The starting design was a helical minibinder of 94 residues, modelled with its third helix lying against its target, 5-formyltetrahydrofolate cyclo-ligase from Cicadellidae. All structures and binding effects here were computed rather than measured, and they may be mistaken.

Target sequence: MIRALSICSLGPSRIGSTCWYSGISSSMAADNIREAKSKLRLEIKKKVKELTEEDKIKQTFIITKRLIKHPDFQNAERIAIYVNMKNEVGTYDILKEAFAGNKQVFMPLVVGEDMKMVKLNSFEDLKTMPKTKWGIIQPLESDNREDCLETGGVQYVVVPGVAFTSTGLRLGHGRGYYDRFLAKNDQIRGSRCITVGLGFDEQIVQDLPTTERDFRLTWVVSPGMCSLTSKYEEVPEPLPRPPEPFLI

Starting design: SEDEEIEKVLKKIFSVFGKYLPGMKKLHRKVWDKVPGNVEMQIFLLDFIRYVLDYLKNTDEPEHKISKEDEKEVEKLLKKFKEYVERKEKEANQ

Structure prediction before any mutation:
């Protein structure tokens, strides 16, 4: 279901999904959504911070195996993918696989309020990059790397988040970087790219407060869940489930 | 038997991993009953063991960094497990 997801509907308009719309003024509804998002961010970040390193290793391995075997990843020639921080699903083996498949790879470069996706030339190129004071690996702006939006955009975007639903909703950190990047990329391409959210099982929630401006992911992948969202018109074959001992 | 030898190999690999990642030691017990006769599980485990070893070799976390001695031991044991998996794949395809 693609329309605004609310169980509660406003007066004469029936917008089916969660209940935060019904009976609330527009100003109070917006405040309630921001408050709900902030509370959920704190809750989920706490759960993820409590994961052991072996839990994160096991989950990253399973997610990686599912992602790299999917035809959407295998067939993509130009991809954008984040470089994980400590408490994000690891992406280093996805990056290695992308380079092994001769893909053109782009990575985040945040400058002020903007995020670009700039060329990463090889896995070794990543190893020479500085960390920001927040622990984020990104290239120097002075490197003048190719911006994917100037060269036709990307087909496939691997997106981090704080939380996800099985229906493709994503809760980010509140800065809107991916929302703005994806809008520009889709405009450049003339069509929607494939977007994949990677989450530990602890980051998968039943429902998220949303606005009509929030984009919806094509895929959400965790160890216990790999869901095609309602925005994907073709249903690919299901990714293999991991063996039982690795299920959470 | 060959399966009994491989059980000891896997137990030792996960015991070594457990020195650096405590939860890994118990994982051997959870998986062993599913290894004999299951080539897909064998391949999955081979890939997982390689993944964990690579993590322990390359981590910046000192308490998770594998020693050269333990790395060499796991590589030797992994070669034995790889050869077992290859034999089982060949048998399954014939």
């Amino acid at each position: 279901m693609i329309r605004a997801l609310s169980i509660c509907s406003l007066g004469p308009s029936r917008i089916g999904s969660t209940c935060w719309y019904s009976g609330i003024s527009s100003s109070m509804a917006a405040d309630n959504i921001r408050e709900a998002k902030s509370k959920l961010r704190l809750e989920i970040k706490k759960k993820v911070k409590e994961l052991t390193e072996e839990d994160k290793i096991k989950q990253t391995f399973i997610i990686t195996k599912r992602l790299i075997k999917h035809p959407d990843f295998q067939n993509a020639e130009r991809i954008a993918i984040y470089v994980n921080m400590k408490n994000e699903v690891g992406t280093y083996d996805i990056l290695k696989e992308a380079f092994a498949g001769n893909k053109q790879v782009f990575m985040p470069l945040v400058v002020g309020e903007d995020m670009k996706m700039v060329k990463l030339n090889s896995f070794e190129d990543l190893k020479t990059m500085p960390k920001t004071k927040w622990g984020i690996i990104q290239p120097l702006e002075s490197d003048n790397r190719e911006d994917c939006l100037e060269t036709g955009g990307v087909q496939y975007v691997v997106v981090p988040g704080v939380a996800f639903t099985s229906t493709g909703l994503r809760l980010g950190h509140g800065r809107g970087y991916y929302d703005r990047f994806l809008a520009k990329n889709d405009q450049i391409r003339g069509s929607r790219c494939i977007t994949v959210g990677l989450g530990f099982d602890e980051q998968i929630v039943q429902d998220l407060p949303t606005t009509e401006r929030d984009f919806r992911l094509t895929w959400v992948v965790s160890p216990g869940m790999c869901s095609l969202t309602s925005k994907y018109e073709e249903v690919p074959e299901p990714l293999p489930r991991p063996p039982e001992p690795f299920l959470i | 038997s060959e399966d009994e030898e491989i059980e000891k190999v896997l137990k030792k690999i996960f015991s070594v991993f457990g020195k650096y990642l405590p939860g890994m030691k118990k994982l051997h017990r959870k998986v062993w009953d599913k290894v004999p006769g299951n080539v897909e599980m064998q391949i999955f485990l081979l890939d997982f063991i390689r993944y964990v070893l690579d993590y322990l070799k390359n981590t910046d976390e000192p308490e998770h960094k594998i020693s050269k001695e333990d790395e060499k031991e796991v590589e030797k044991l992994l070669k034995k497990f790889k050869e077992y998996v290859e034999r089982k794949e060949k048998e399954a395809n014939q």

The binder's Phe44, Asp47, Phe48 and Tyr51 gathered around Phe61, on a target helix. The binder's Leu21, Gly23, Met24, Tyr55 and His64 met the stretch of that helix from Glu53 to Ile57, while its Met41, Phe44 and Phe48 reached the target's tail at Pro243 or Phe246. Salt bridges joined the binder's Asp47, Asp54 and Glu61 to the target's Lys65, Lys96 and Lys86, respectively. Each candidate carried substitutions in the binder and was compared with its parent, the best design up to then.

The first candidate changed lysine 34 to asparagine, and it ranked about the same as the parent. This position in the second helix had only grazed the target's Pro245. The shorter, neutral asparagine settled against that proline, but the contact apparently added little, and the substitution was not kept.

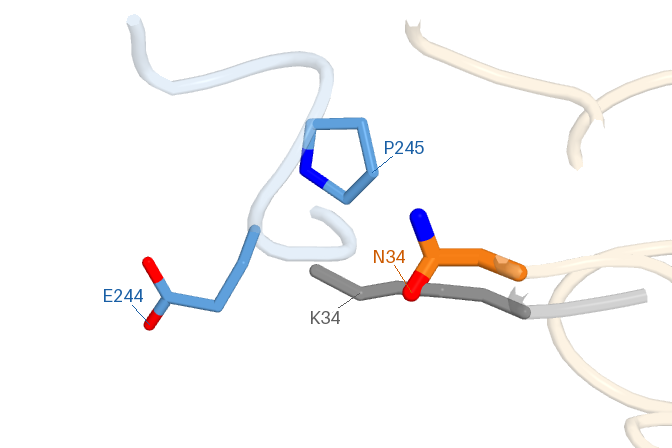
Lysine 34 to asparagine near the target's Glu244 and Pro245, with the old side chain in gray, the new one in orange and target residues in blue. Throughout, dashed lines are the polar contacts of just the one model drawn; some don't hold up in repeat predictions, and the text doesn't count them.

Next came proline 22 to lysine with tyrosine 55 to histidine, and predicted affinity held steady. Position 22, in the second helix, just brushed the target's Glu54 either way. Histidine preserved the tyrosine's hydrogen bond to the target's Glu53 and its contact with Ile57, and both it and the binder's Leu21 now rested against Glu53. One polar ring seemed able to stand in for another, but the parent stayed.

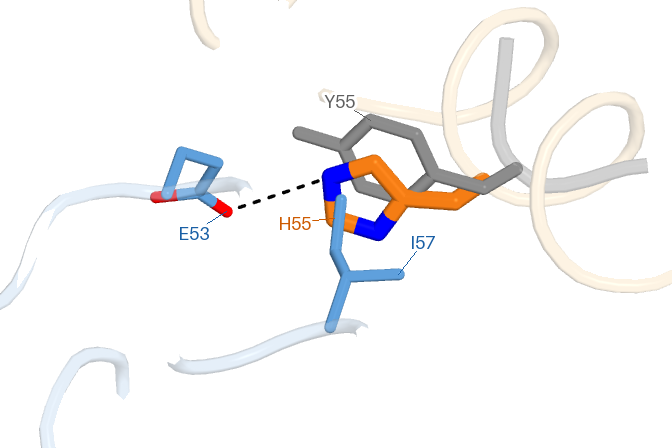
Tyrosine 55 to histidine beside the target's Glu53 and Ile57.

With glycine 23 to serine, predicted affinity fell. The glycine, early in the second helix, made a backbone hydrogen bond to the target's Glu54. Serine retained it, added another hydrogen bond and pressed against the same residue, while the binder's Phe44 gained contact with the target's Lys65. These gains did not explain the loss, though a side chain may be awkward where the backbone approaches so closely.

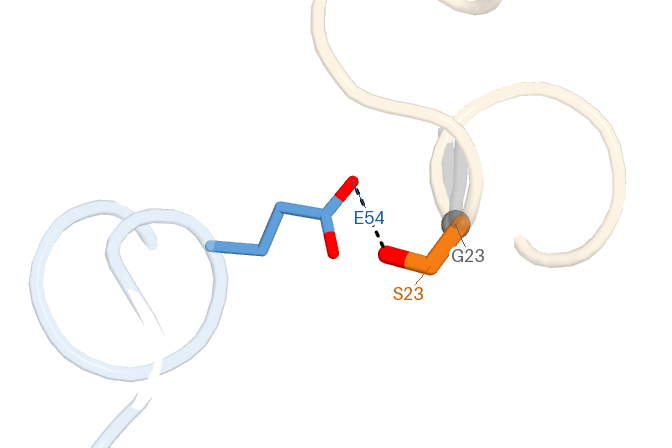
Glycine 23 to serine at the target's Glu54, with the old binder laid onto the new pose.

Changing methionine 24 to asparagine and histidine 64 to asparagine gave a candidate that ranked far worse. Met24, in the second helix, had leaned on the target's Glu54, and His64, in a loop, on Glu53. The asparagines hardly reached those residues, and a new contact between the binder's Met41 and the target's Pro245 did not compensate. Larger side chains probably helped cover the glutamates' carbon stems, although the blame could not be divided between the substitutions.

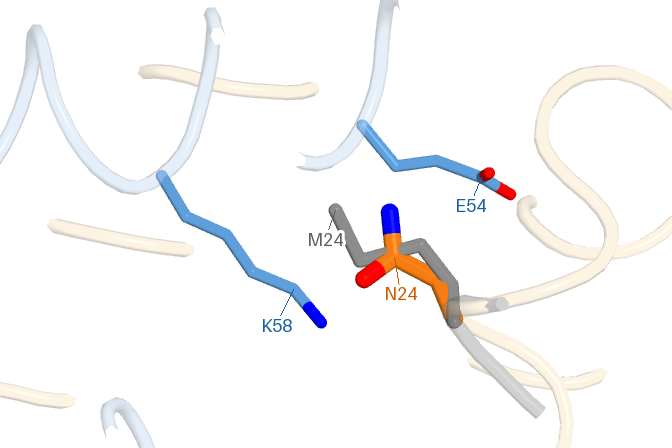
Methionine 24 to asparagine near the target's Glu54 and Lys58.

The pairing of tyrosine 51 to glutamate with glutamate 61 to isoleucine was predicted to bind much more weakly. Tyr51 had spanned the target's Ile57, Phe61 and Asp93. Glutamate held on to Phe61 but lost Ile57 and brought a negative charge close to Asp93. In the binder's loop, isoleucine traded the salt bridge with the target's Lys86 for contact with Glu53. The pose shifted, and the binder's Leu21 also left Ile57. Either substitution could have done harm.

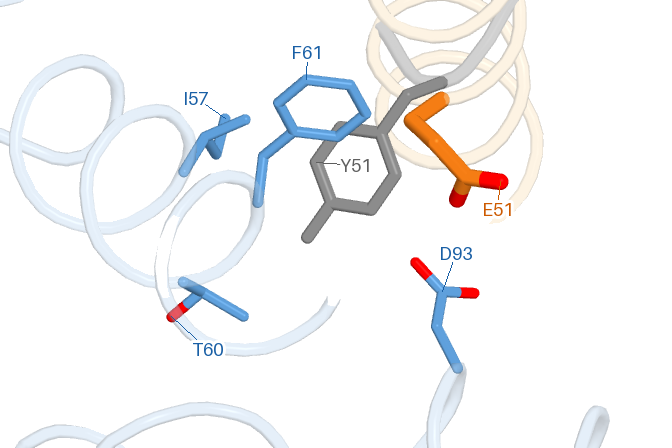
Tyrosine 51 to glutamate among the target's Ile57, Thr60, Phe61 and Asp93.

Leucine 45 to serine, together with phenylalanine 48 to leucine, ranked worse. Both sat in the third helix. Serine gave up a faint contact with the target's Phe246, while Leu48 still touched Phe61 and Phe246 but no longer Lys58. A broad ring may cover a lysine's long stem better than leucine can, though the serine might also have weakened the binder's own hydrophobic packing.

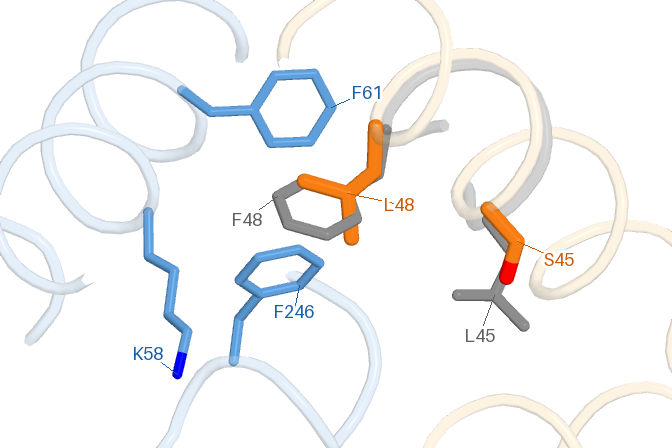
Phenylalanine 48 to leucine and leucine 45 to serine, with the target's Lys58, Phe61 and Phe246.

When tyrosine 51 to leucine was tried alone, predicted affinity fell sharply. Leucine stayed against the target's Phe61 and Asp93, but it lost Ile57 and the pose moved. No charge had been introduced, so hydrophobic character alone seemed insufficient. The site appeared to need the reach and flat face of a ring.

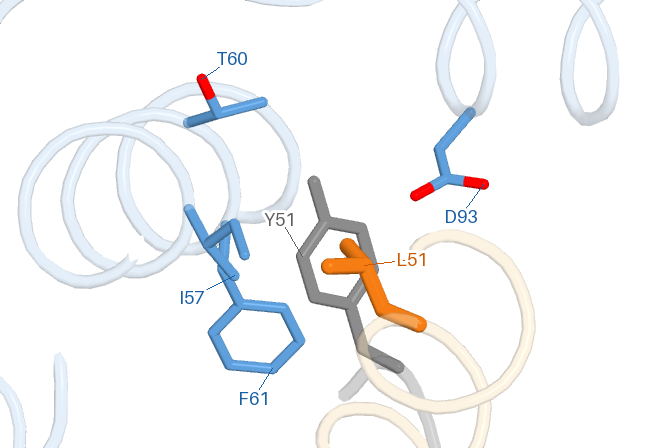
Tyrosine 51 to leucine, with the target's Ile57, Thr60, Phe61 and Asp93.

The candidate with tyrosine 51 to phenylalanine was predicted to bind more tightly. The ring preserved the contacts with the target's Ile57, Phe61 and Asp93 and added Thr60, and the binder's Phe44 gained Lys65. Tyrosine's hydroxyl had shown no hydrogen bond to the target, so removing it may have let the ring sit more snugly without burying an unpaired polar group. This candidate became the parent.

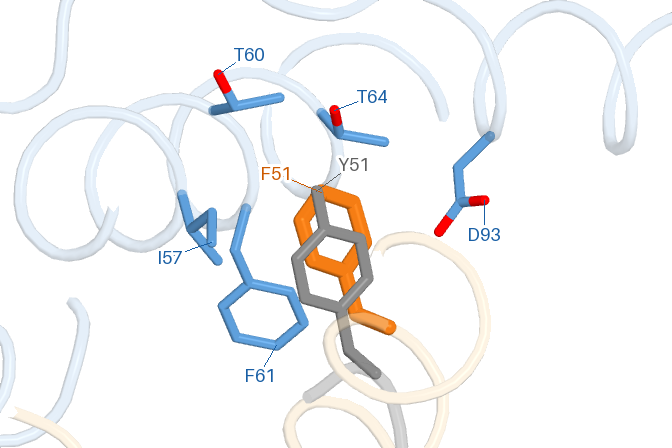
Tyrosine 51 to phenylalanine amid the target's Ile57, Thr60, Phe61, Thr64 and Asp93.

On that parent, lysine 34 to arginine with phenylalanine 51 to glutamate ranked far worse. Arginine maintained the salt bridge that Lys34 made to the target's Glu244 in this model, and added contact with Pro245. Glu51 lost the target's Ile57 and Thr60 and put like charge beside Asp93. The binder's Leu21 again left Ile57, and its Asp54 no longer lay close to Asp93. Glutamate was the likelier culprit, since both candidates carrying it had fared badly.

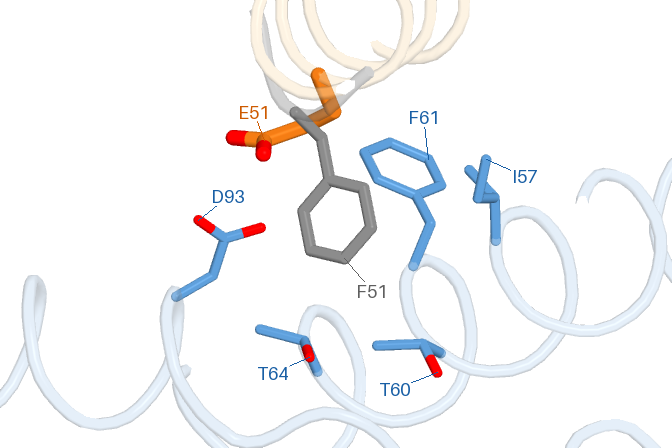
Phenylalanine 51 to glutamate, with the target's Ile57, Thr60, Phe61, Thr64 and Asp93.

Valine 9 to threonine left predicted affinity essentially unchanged. Neither residue, in the first helix, made lasting contact with the target, and their similar branched shapes probably made the exchange easy to accommodate. Valine was retained.

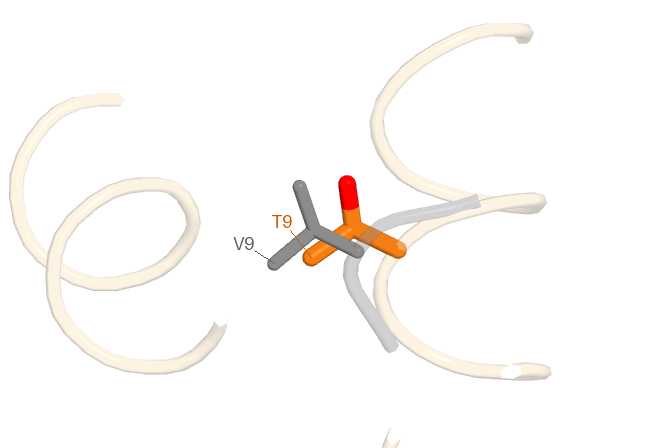
Valine 9 to threonine, with no target residue close enough to be drawn.

With valine 35 to isoleucine and methionine 41 to asparagine, predicted affinity rose. Position 35, in the second helix, stayed clear of the target before and after. In the third helix, Met41 had touched the target's Pro243, whereas asparagine found no stable partner. The contacts did not explain the gain. Isoleucine may have filled the binder's interior better, or asparagine may have suited an exposed position, but neither was tested alone. Both were carried forward in the new parent.

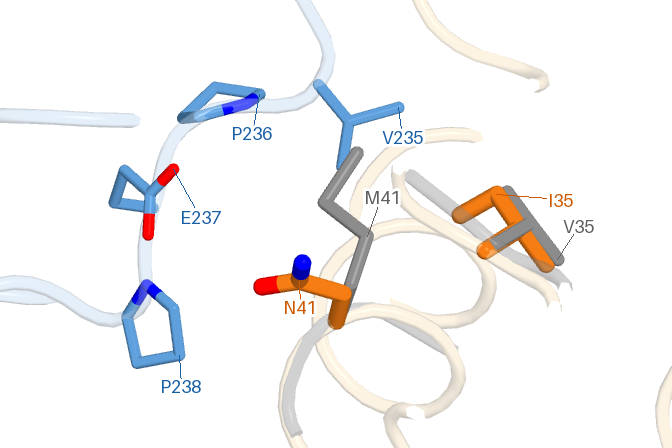
Methionine 41 to asparagine and valine 35 to isoleucine, with the target's Val235, Pro236, Glu237 and Pro238 and the old binder laid onto the new pose.

Lysine 34 to leucine, combined with phenylalanine 44 to leucine, was predicted to bind more weakly. Lys34 had no persistent target contact in this parent, while Leu34 met Pro243 and Pro245. Leu44 kept the target's Phe61 but exchanged Lys65 for Pro242, Pro243 and Phe246. Broader hydrophobic contact with the target's tail thus brought no benefit to this pair.

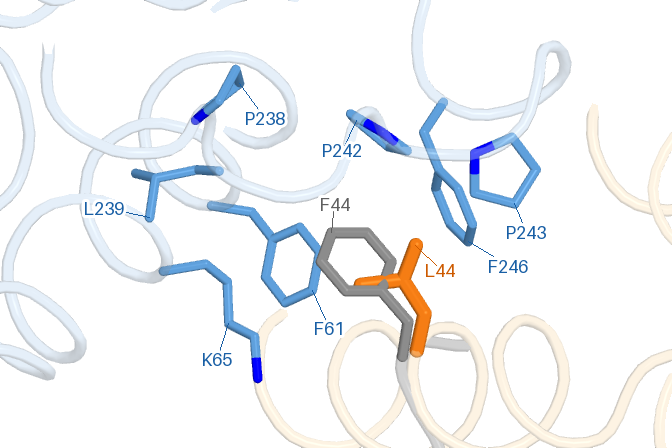
Phenylalanine 44 to leucine, with the target's Phe61, Lys65, Pro238, Leu239, Pro242, Pro243 and Phe246.

Valine 9 to threonine with phenylalanine 44 to leucine ranked level with the parent, which stayed in place. Thr9 remained away from the target, and Leu44 again kept Phe61, lost Lys65 and reached Pro243 and Phe246. Because the threonine had been neutral earlier, leucine appeared tolerable at position 44. That cast suspicion on Leu34, or the combination, for the preceding loss.

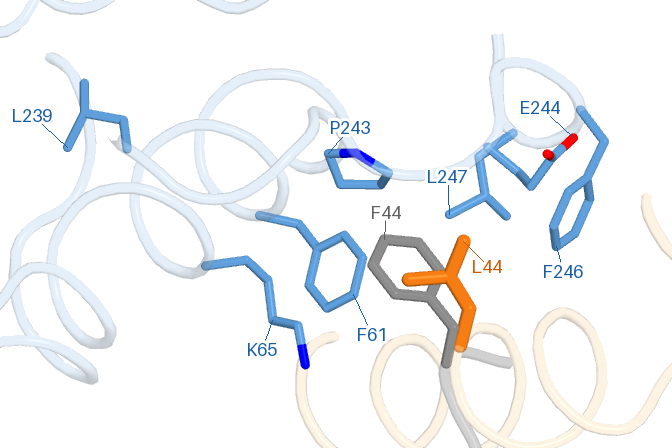
Phenylalanine 44 to leucine, with the target's Phe61, Lys65, Leu239, Pro243, Glu244, Phe246 and Leu247.

Phenylalanine 48 to isoleucine ranked far worse. The ring had rested against the target's Lys58 and Phe61, but with isoleucine the complex could not be modelled reliably, so no new contacts could be read. Together with the earlier leucine, this suggested that a smaller aliphatic side chain was a poor replacement for the ring.

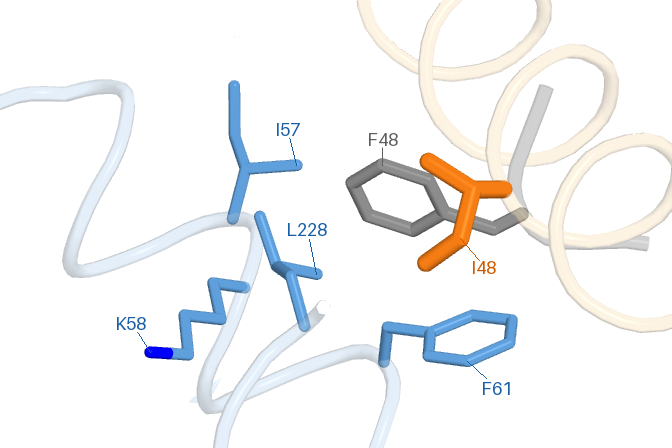
Phenylalanine 48 to isoleucine, with the target's Ile57, Lys58, Phe61 and Leu228.

For leucine 27 to phenylalanine with aspartate 47 to alanine, predicted affinity fell steeply. In the second helix, Leu27 had skimmed the target's Lys58, whereas phenylalanine lay against Phe246, and the binder's Lys34 gained Pro245. Alanine still touched the target's Phe61 but could not form the salt bridge to Lys65. That loss was a plausible cause, though crowding by the new ring could not be excluded.

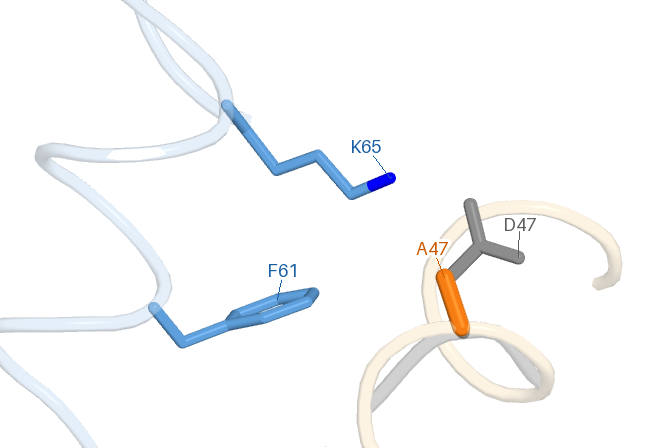
Aspartate 47 to alanine beside the target's Phe61 and Lys65.

The best design overall therefore carried tyrosine 51 to phenylalanine, valine 35 to isoleucine and methionine 41 to asparagine. It ranked better than the start, and its interface was predicted with confidence.

Final design: SEDEEIEKVLKKIFSVFGKYLPGMKKLHRKVWDKIPGNVENQIFLLDFIRFVLDYLKNTDEPEHKISKEDEKEVEKLLKKFKEYVERKEKEANQ

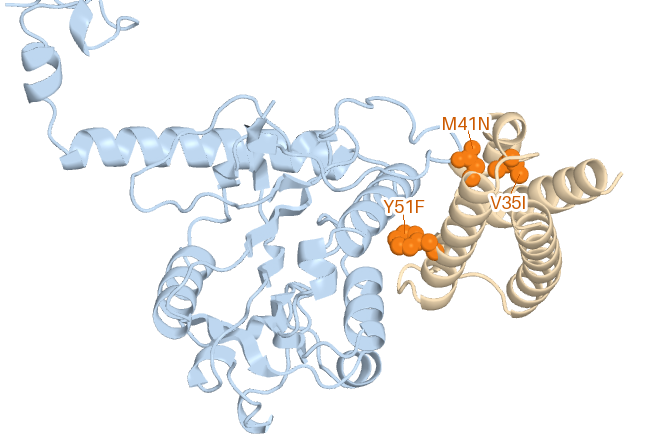
The whole final complex, with the target in pale blue, the binder in pale orange and side chains that differ from the start as orange spheres.

For this target, the predictions favored a binder anchored around the target's Ile57, Lys58, Thr60 and Phe61 by phenylalanines at binder positions 48 and 51. Position 44 seemed to accept phenylalanine or leucine, and position 55 a polar ring that could hydrogen-bond to the target's Glu53. Glycine was preferred to serine at 23. Less certainly, since the evidence came from paired substitutions, the predictions favored keeping the binder's Met24 and His64 against the target's glutamates, and its acidic Asp47 and Glu61 opposite the target's Lys65 and Lys86. They argued against aliphatic replacements for the anchoring rings, against negative charge at position 51 beside the target's Asp93, and against relying on extra contact with the target's proline-rich tail.